Mutating a minibinder against a bacterial CRM domain-containing protein

The target was a bacterial CRM domain-containing protein.

Target sequence: MTGKQKRFLRALASTMPAVVMIGKGGLEDAVIDSARAAITARELIKVKVLNNAPVDPEETFEELADMLGAELVQVIGHNGVLYKAKKDPKIILPR

Starting binder sequence: GHRIIIEKENVTKKEFVDELEKVLKENGFEDEEVFSKIREKAKNEEDGEDSDIDPYYANEDIEYIAYYGNKKGGKEKELRIELER

This is the structural model for those sequences.
């Protein structure tokens, strides 16, 4: 993924709320399933690690991205932005 | 390119907004619509343990990435502003 494409995705994600929350249970199956459903439907999602979660945000987002086969576009504070294109992409990346 | 990074701890939401606008203005970026959106986002975000503000902007001349929220692994509020030209 090019820097231009990442900037495009970051700009798009900056207007979005987190739709997946990682709390006390950490990266448990229910959370992973929720993230998989969300990224499959939306291609681009924001995930937040809540303050009470016993996990490191960056490490957790890297692990989640690997599990989903997604690109980790941005980590900022407790938020991570994940991207996975569909076979017929809804989000059209700049060339 | 030229890159500026500003980090501060134990800051308020108002201090974050003021600092972000100041840094942008000092570096030649004065887009009132962008400032208005930053202020509106800050006004609408209630303070809380998990609250945060993560504005972003990019065009052909400038990119900024900004954050107000908890430190990694902590509960103190911090700001980080990264500006690249």
């Amino acid at each position: 993924m090019t820097g231009k494409q990442k900037r495009f995705l970051r700009a798009l994600a900056s207007t979005m709320p987190a739709v997946v929350m990682i709390g006390k249970g950490g990266l448990e199956d229910a959370v992973i399933d929720s993230a998989r459903a969300a990224i499959t439907a939306r291609e681009l999602i924001k995930v937040k690690v809540l303050n009470n979660a016993p996990v490191d945000p960056e490490e957790t987002f890297e692990e989640l991205a690997d599990m989903l086969g997604a690109e980790l576009v941005q980590v900022i504070g407790h938020n991570g932005v994940l991207y996975k294109a569909k076979k017929d992409p809804k989000i059209i990346l700049p060339r | 390119g030229h890159r500026i990074i500003i980090e501060k701890e134990n800051v308020t939401k108002k201090e974050f907004v003021d600092e972000l606008e100041k840094v942008l203005k000092e570096n030649g970026f004065e887009d009132e619509e962008v400032f208005s959106k930053i202020r509106e986002k800050a006004k609408n975000e209630e303070d809380g343990e998990d609250s945060d503000i993560d504005p972003y902007y990019a065009n052909e001349d400038i990119e900024y990435i900004a954050y107000y929220g908890n430190k990694k692994g902590g509960k103190e509020k911090e700001l980080r502003i990264e500006l690249e030209r």

Every structure, contact and binding outcome described here came from computational prediction, and none was measured.

The first variant was Gly74Ser, at a binder loop glycine that only grazed the target's Asn51. It ranked higher than the starting binder and became the working design. The backbone of Ser74 hydrogen-bonded to Asn51, and the binder's Tyr56 gained packing against target Arg7. Serine is less flexible than glycine, so it may have steadied the loop in a suitable shape.

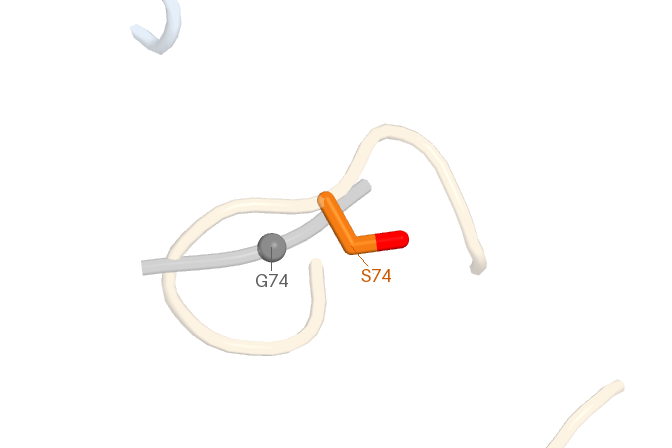
Gly74Ser, with the old residue in gray and the new in orange; target residues, blue in other close-ups, are too distant to be drawn. Dashes in these pictures mark polar contacts in a single prediction; the text goes by what most predictions agree on, which may be fewer bonds.

Glu63Arg changed a glutamate in the binder's third strand that lay against target Arg7 and formed a salt bridge with target Arg10. The calculation strongly disfavored it, and no reliable bound arrangement emerged. Putting a positive charge beside two arginines probably turned attraction into repulsion.

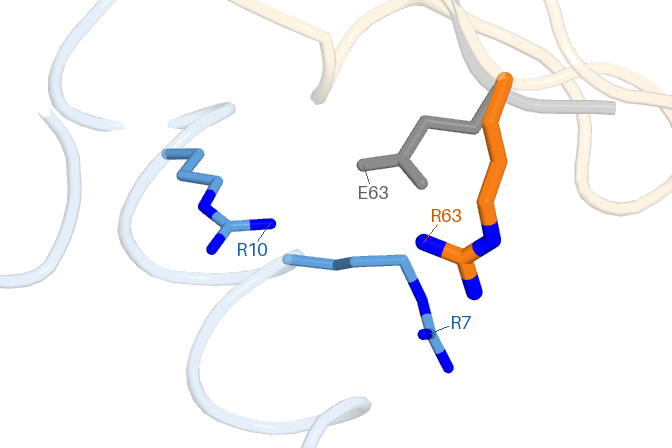
Glu63Arg, overlaid on the earlier design's pose, with target Arg7 and Arg10.

In the binder's second strand, Tyr56Phe removed the hydroxyl from a tyrosine resting on the target's helical residues Arg7, Arg10 and Ala11. This was predicted to be very harmful, and the binder could not be placed with confidence. The hydroxyl may have suited the polar surroundings of the arginines, although no specific hydrogen bond accounted for the loss.

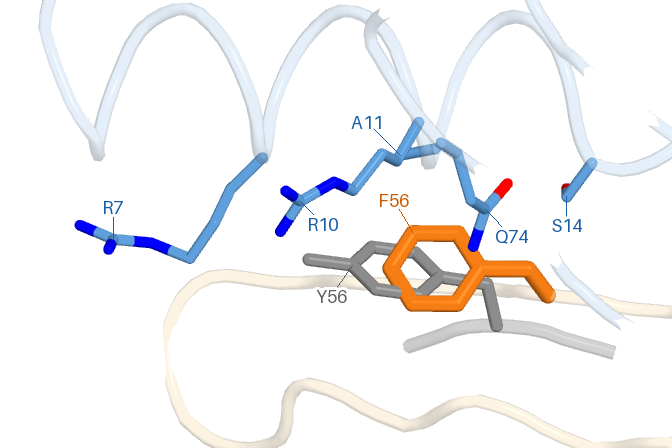
Tyr56Phe beside target Arg7, Arg10, Ala11, Ser14 and Gln74.

Glu49Thr replaced a binder loop glutamate that leaned on target Asn51. The variant ranked far lower, with no convincing complex. Threonine is short, branched and neutral, so lost reach, lost charge or an altered loop shape could each have been responsible.

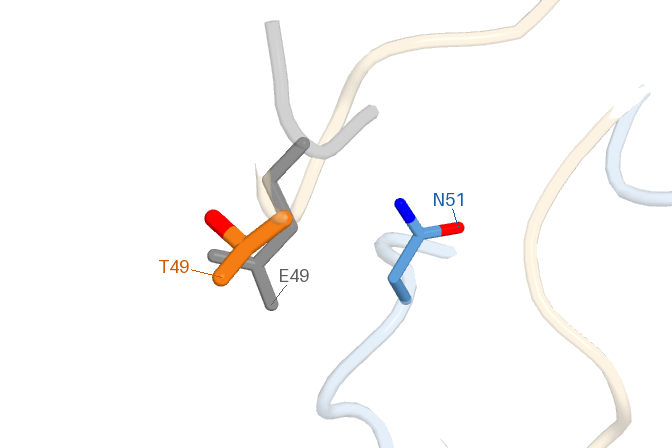
Glu49Thr next to target Asn51.

Asp54Met changed a second-strand aspartate that made a salt bridge with target Lys46 and a hydrogen bond with target Asn79. The result was expected to be a much weaker binder. Methionine packed against Asn79 but made neither polar interaction. Elsewhere in the binder, Lys41 and Asn70 lost their hydrogen bonds to target Ser14 and Asn51, respectively. Binder Tyr56 traded packing on target Arg7 for a bond to its backbone and contact with Ser14, while binder Lys72 reached target Pro57. These gains apparently could not replace the lost charge pair and hydrogen bonds.

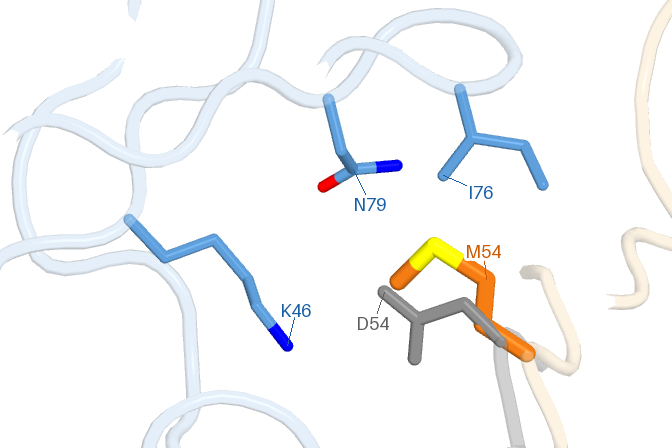
Asp54Met with target Lys46, Ile76 and Asn79.

Glu49Tyr put an aromatic ring in place of the loop glutamate lying against target Asn51. It was expected to hurt badly, and the binding mode became uncertain. With both a small and a large neutral residue faring poorly, the negative charge may have mattered, though Glu49 had no salt bridge to support that idea.

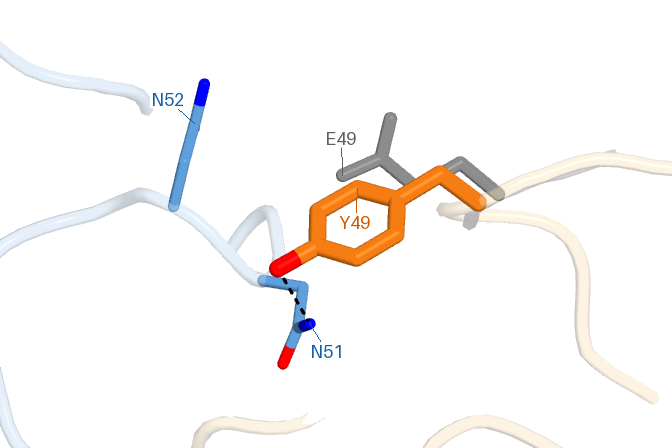
Glu49Tyr near target Asn51 and Asn52.

Tyr67Thr shortened a third-strand side chain that covered the target's Ile76 and Gly77. It ranked far below the working design and gave no dependable docking. A glycine leaves its backbone open to a broad ring, and threonine was probably too small to cover both that surface and the neighboring isoleucine.

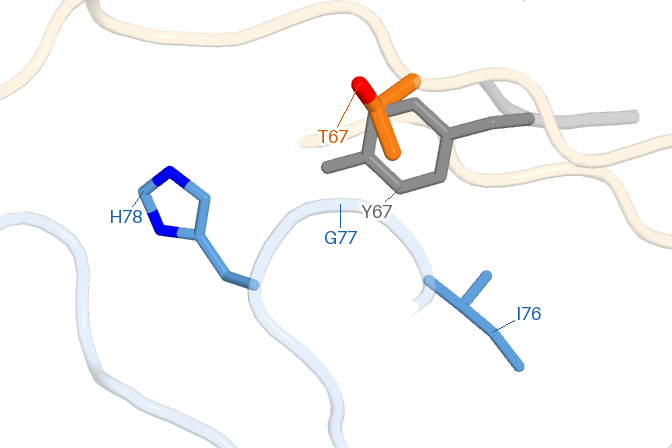
Tyr67Thr with target Ile76, Gly77 and His78.

Further along that strand, Asn70Glu replaced an asparagine hydrogen-bonded to target Asn51. The mutation was heavily disfavored by the calculation, leaving the binder's position unresolved. Glutamate is longer, charged and unable to donate a side-chain hydrogen bond, which may have made it a poor substitute for a compact amide.

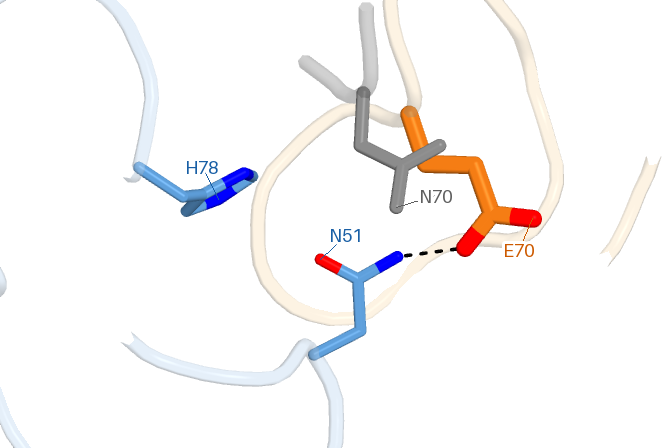
Asn70Glu beside target Asn51 and His78.

Asn70Arg gave the same partner of target Asn51 a positive charge. This variant was expected to be a weaker binder. Arg70 merely brushed target Asn51 and His78, without the hydrogen bond, and binder Lys72 lost its salt bridge to target Asp56. Together, the two substitutions suggested that a short neutral residue fitted better than a long one of either charge.

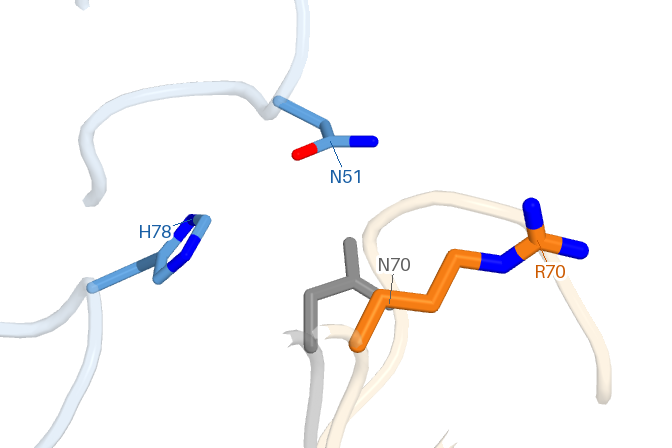
Asn70Arg beside target Asn51 and His78.

Asp52Tyr altered a binder loop aspartate that paired with the charge of target Lys48 and hydrogen-bonded to target Asn79. It was predicted to be severely harmful, and no trustworthy complex was found. Tyrosine could not supply the salt bridge, and its bulk probably fitted this polar site poorly.

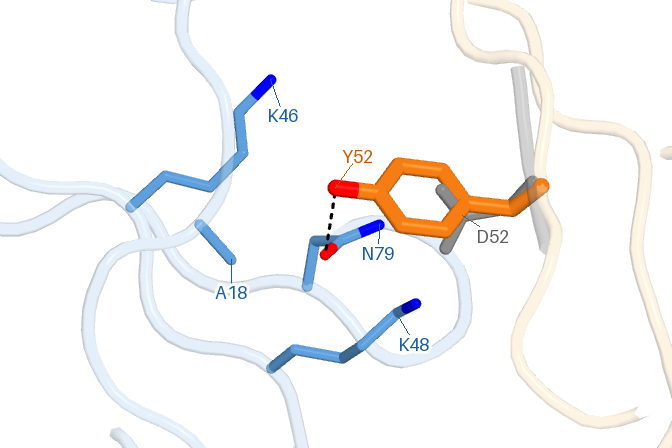
Asp52Tyr among target Ala18, Lys46, Lys48 and Asn79.

Lys75Leu exchanged a loop lysine that had only glancing contact with target Asn51. The variant ranked much lower and lacked a well-defined bound position. So slight a contact did not explain so large an effect, though a hydrophobic residue might have changed the loop's preferred shape.

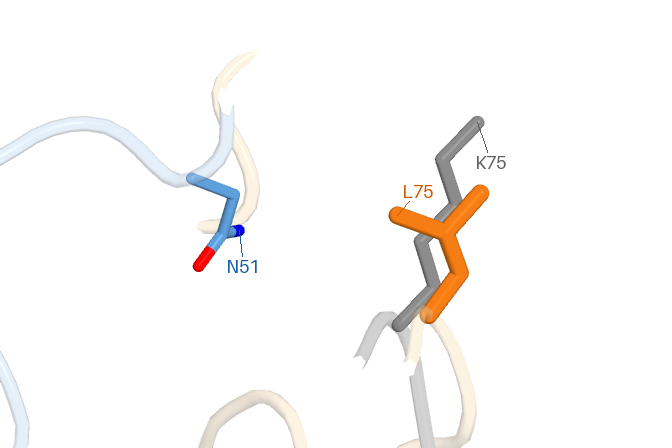
Lys75Leu near target Asn51.

Tyr67Pro put proline where the tyrosine lay across target Ile76 and Gly77. The calculation disfavored it by a wide margin and could not settle on a binding mode. Beyond removing the aromatic surface, proline lacks a backbone NH and may have distorted the binder's third strand.

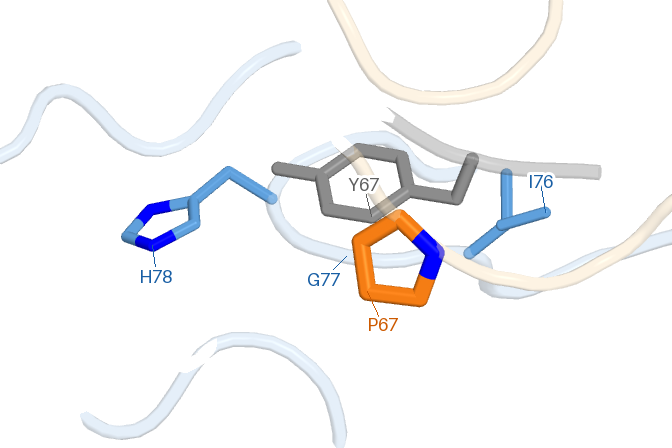
Tyr67Pro, overlaid on the earlier design's pose, with target Ile76, Gly77 and His78.

Lys71Leu changed a binder loop lysine that just reached target His78. It was expected to hurt greatly, and the modelled complex was unreliable. The contacts offered no clear cause, but as at position 75, the loop may have preferred a polar residue.

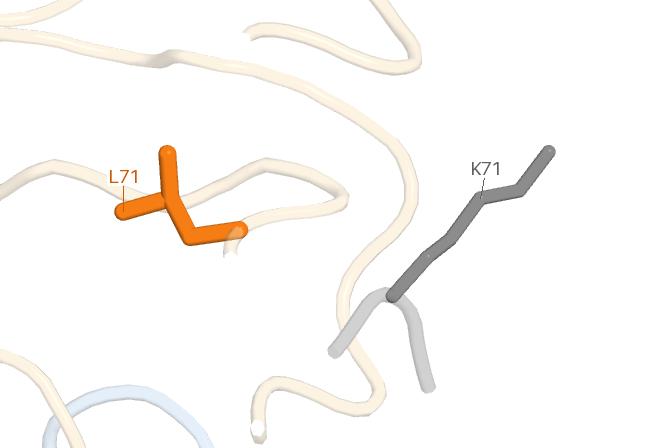
Lys71Leu, overlaid on the earlier design's pose, with no target residue near enough to draw.

In the binder's fourth strand, Glu78Tyr replaced a glutamate with no consistent target contact. The mutation was predicted to be helpful and joined Gly74Ser in the working design. Tyr78 lightly touched target Gly77, while binder Asn70 gave up its hydrogen bond to target Asn51 and made one through its backbone to target His78. The benefit may have come from a small resettling of the interface, since the ring itself added little contact.

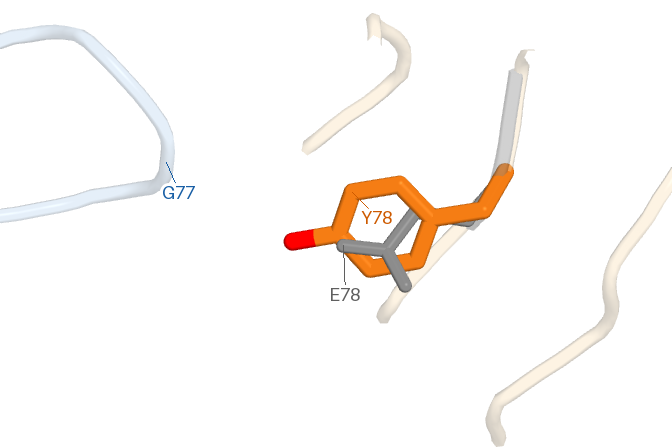
Glu78Tyr near target Gly77.

Lys72Leu removed a loop lysine that both packed against target Asp56 and formed a salt bridge with it. The variant ranked about the same and was not carried forward. Leu72 nestled against target Asn51, Pro57 and His78, and binder Gly73 gained a backbone-to-backbone hydrogen bond with Asn51. The new contacts seemed roughly to offset the lost charge pair.

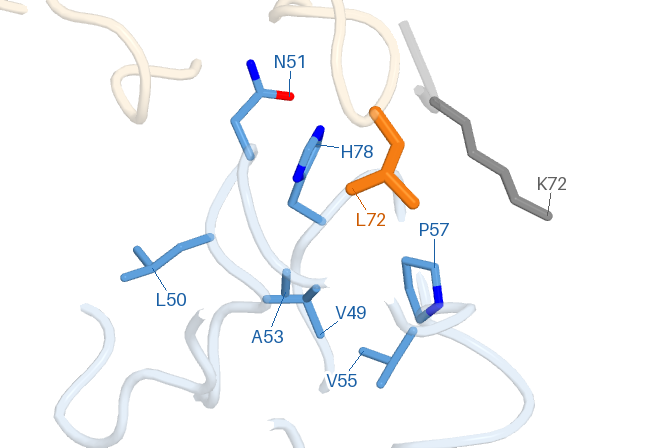
Lys72Leu among target residues including Asn51, Pro57 and His78.

Pro55Leu changed a second-strand proline that made no lasting contact with the target. This variant was expected to be a much stronger binder and became the working design. Leu55 only skimmed target Ser14 and Ile76, but its neighbors' contacts shifted. The backbone of binder Tyr56 hydrogen-bonded to Ser14, and binder Asp54 went from hydrogen bonding with target Asn79 to packing against it. Binder Glu49 and Glu63 stopped packing on target Asn51 and Arg7, respectively. Removing proline's backbone constraint probably let the strand sit better against the target.

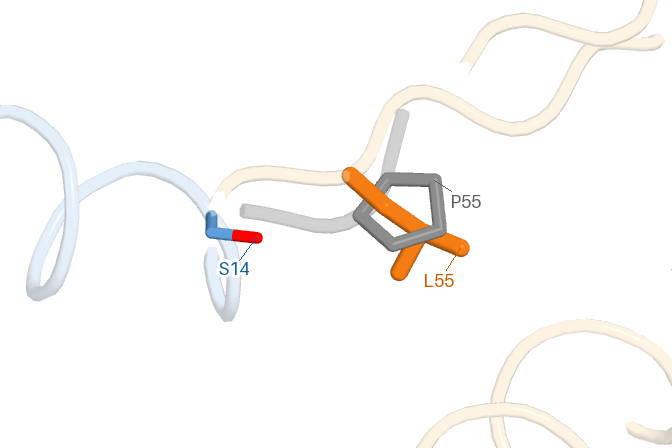
Pro55Leu next to target Ser14.

Tyr67Leu replaced the ring covering target Ile76 and Gly77, at a point when the tyrosine also hydrogen-bonded to the backbone of target His78. It ranked lower and was not kept. Leucine preserved the packing but not the hydrogen bond, and binder Tyr56 picked up contact with target Gln74. Hydrophobic bulk apparently did only part of the job of tyrosine's flat ring and polar tip.

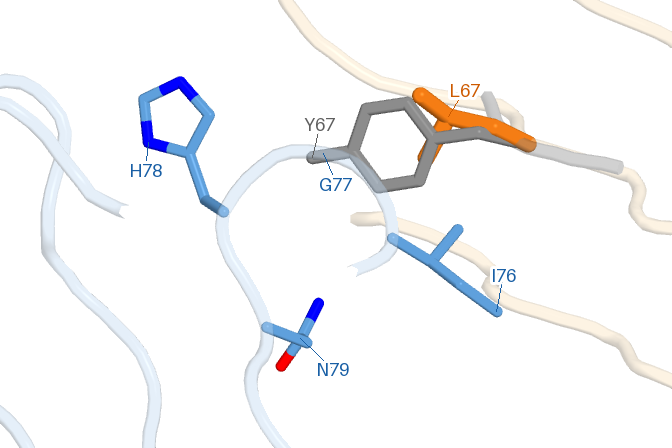
Tyr67Leu with target Ile76, Gly77, His78 and Asn79.

The best design overall combined Gly74Ser, Glu78Tyr and Pro55Leu. It ranked far higher than the starting binder, and its interface was predicted with confidence.

Final binder sequence: GHRIIIEKENVTKKEFVDELEKVLKENGFEDEEVFSKIREKAKNEEDGEDSDIDLYYANEDIEYIAYYGNKKGSKEKYLRIELER

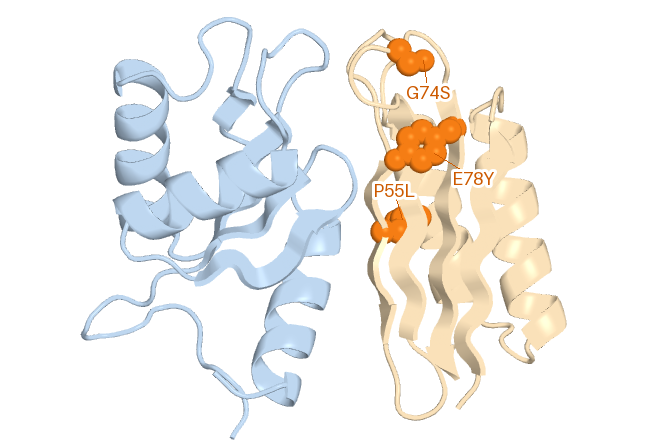
The final complex, with the target in pale blue, the binder in pale orange and the side chains from Pro55Leu, Gly74Ser and Glu78Tyr as orange spheres.

The predictions favored a binder that met this target's basic residues with acidic ones. Binder Asp52 and Asp54 paired with target Lys48 and Lys46, and glutamate was much preferred to arginine at binder position 63, near target Arg7 and Arg10. Two binder tyrosines supplied key packing, Tyr56 on target Arg10 and Ala11, and Tyr67 on target Ile76 and Gly77. Around target Asn51 and His78, compact polar residues were favored at binder positions 70 and 74, both of which ended up bonding through their backbones. Binder Lys41, Asp50 and Ile65 also contacted the target but were never varied.

The predicted gains all came from binder positions with little or no initial contact: leucine for a strand proline at 55, serine for a loop glycine at 74, and tyrosine at 78. Sparse contact did not guarantee tolerance, however, since the replacements tried for binder Glu49, Lys71 and Lys75 were strongly disfavored, whereas Lys72 accepted leucine. The calculations argued against removing those three charges, neutralizing or reversing the acids facing the target's lysines and arginines, trimming Tyr56 or Tyr67, or putting a long charged side chain at binder position 70.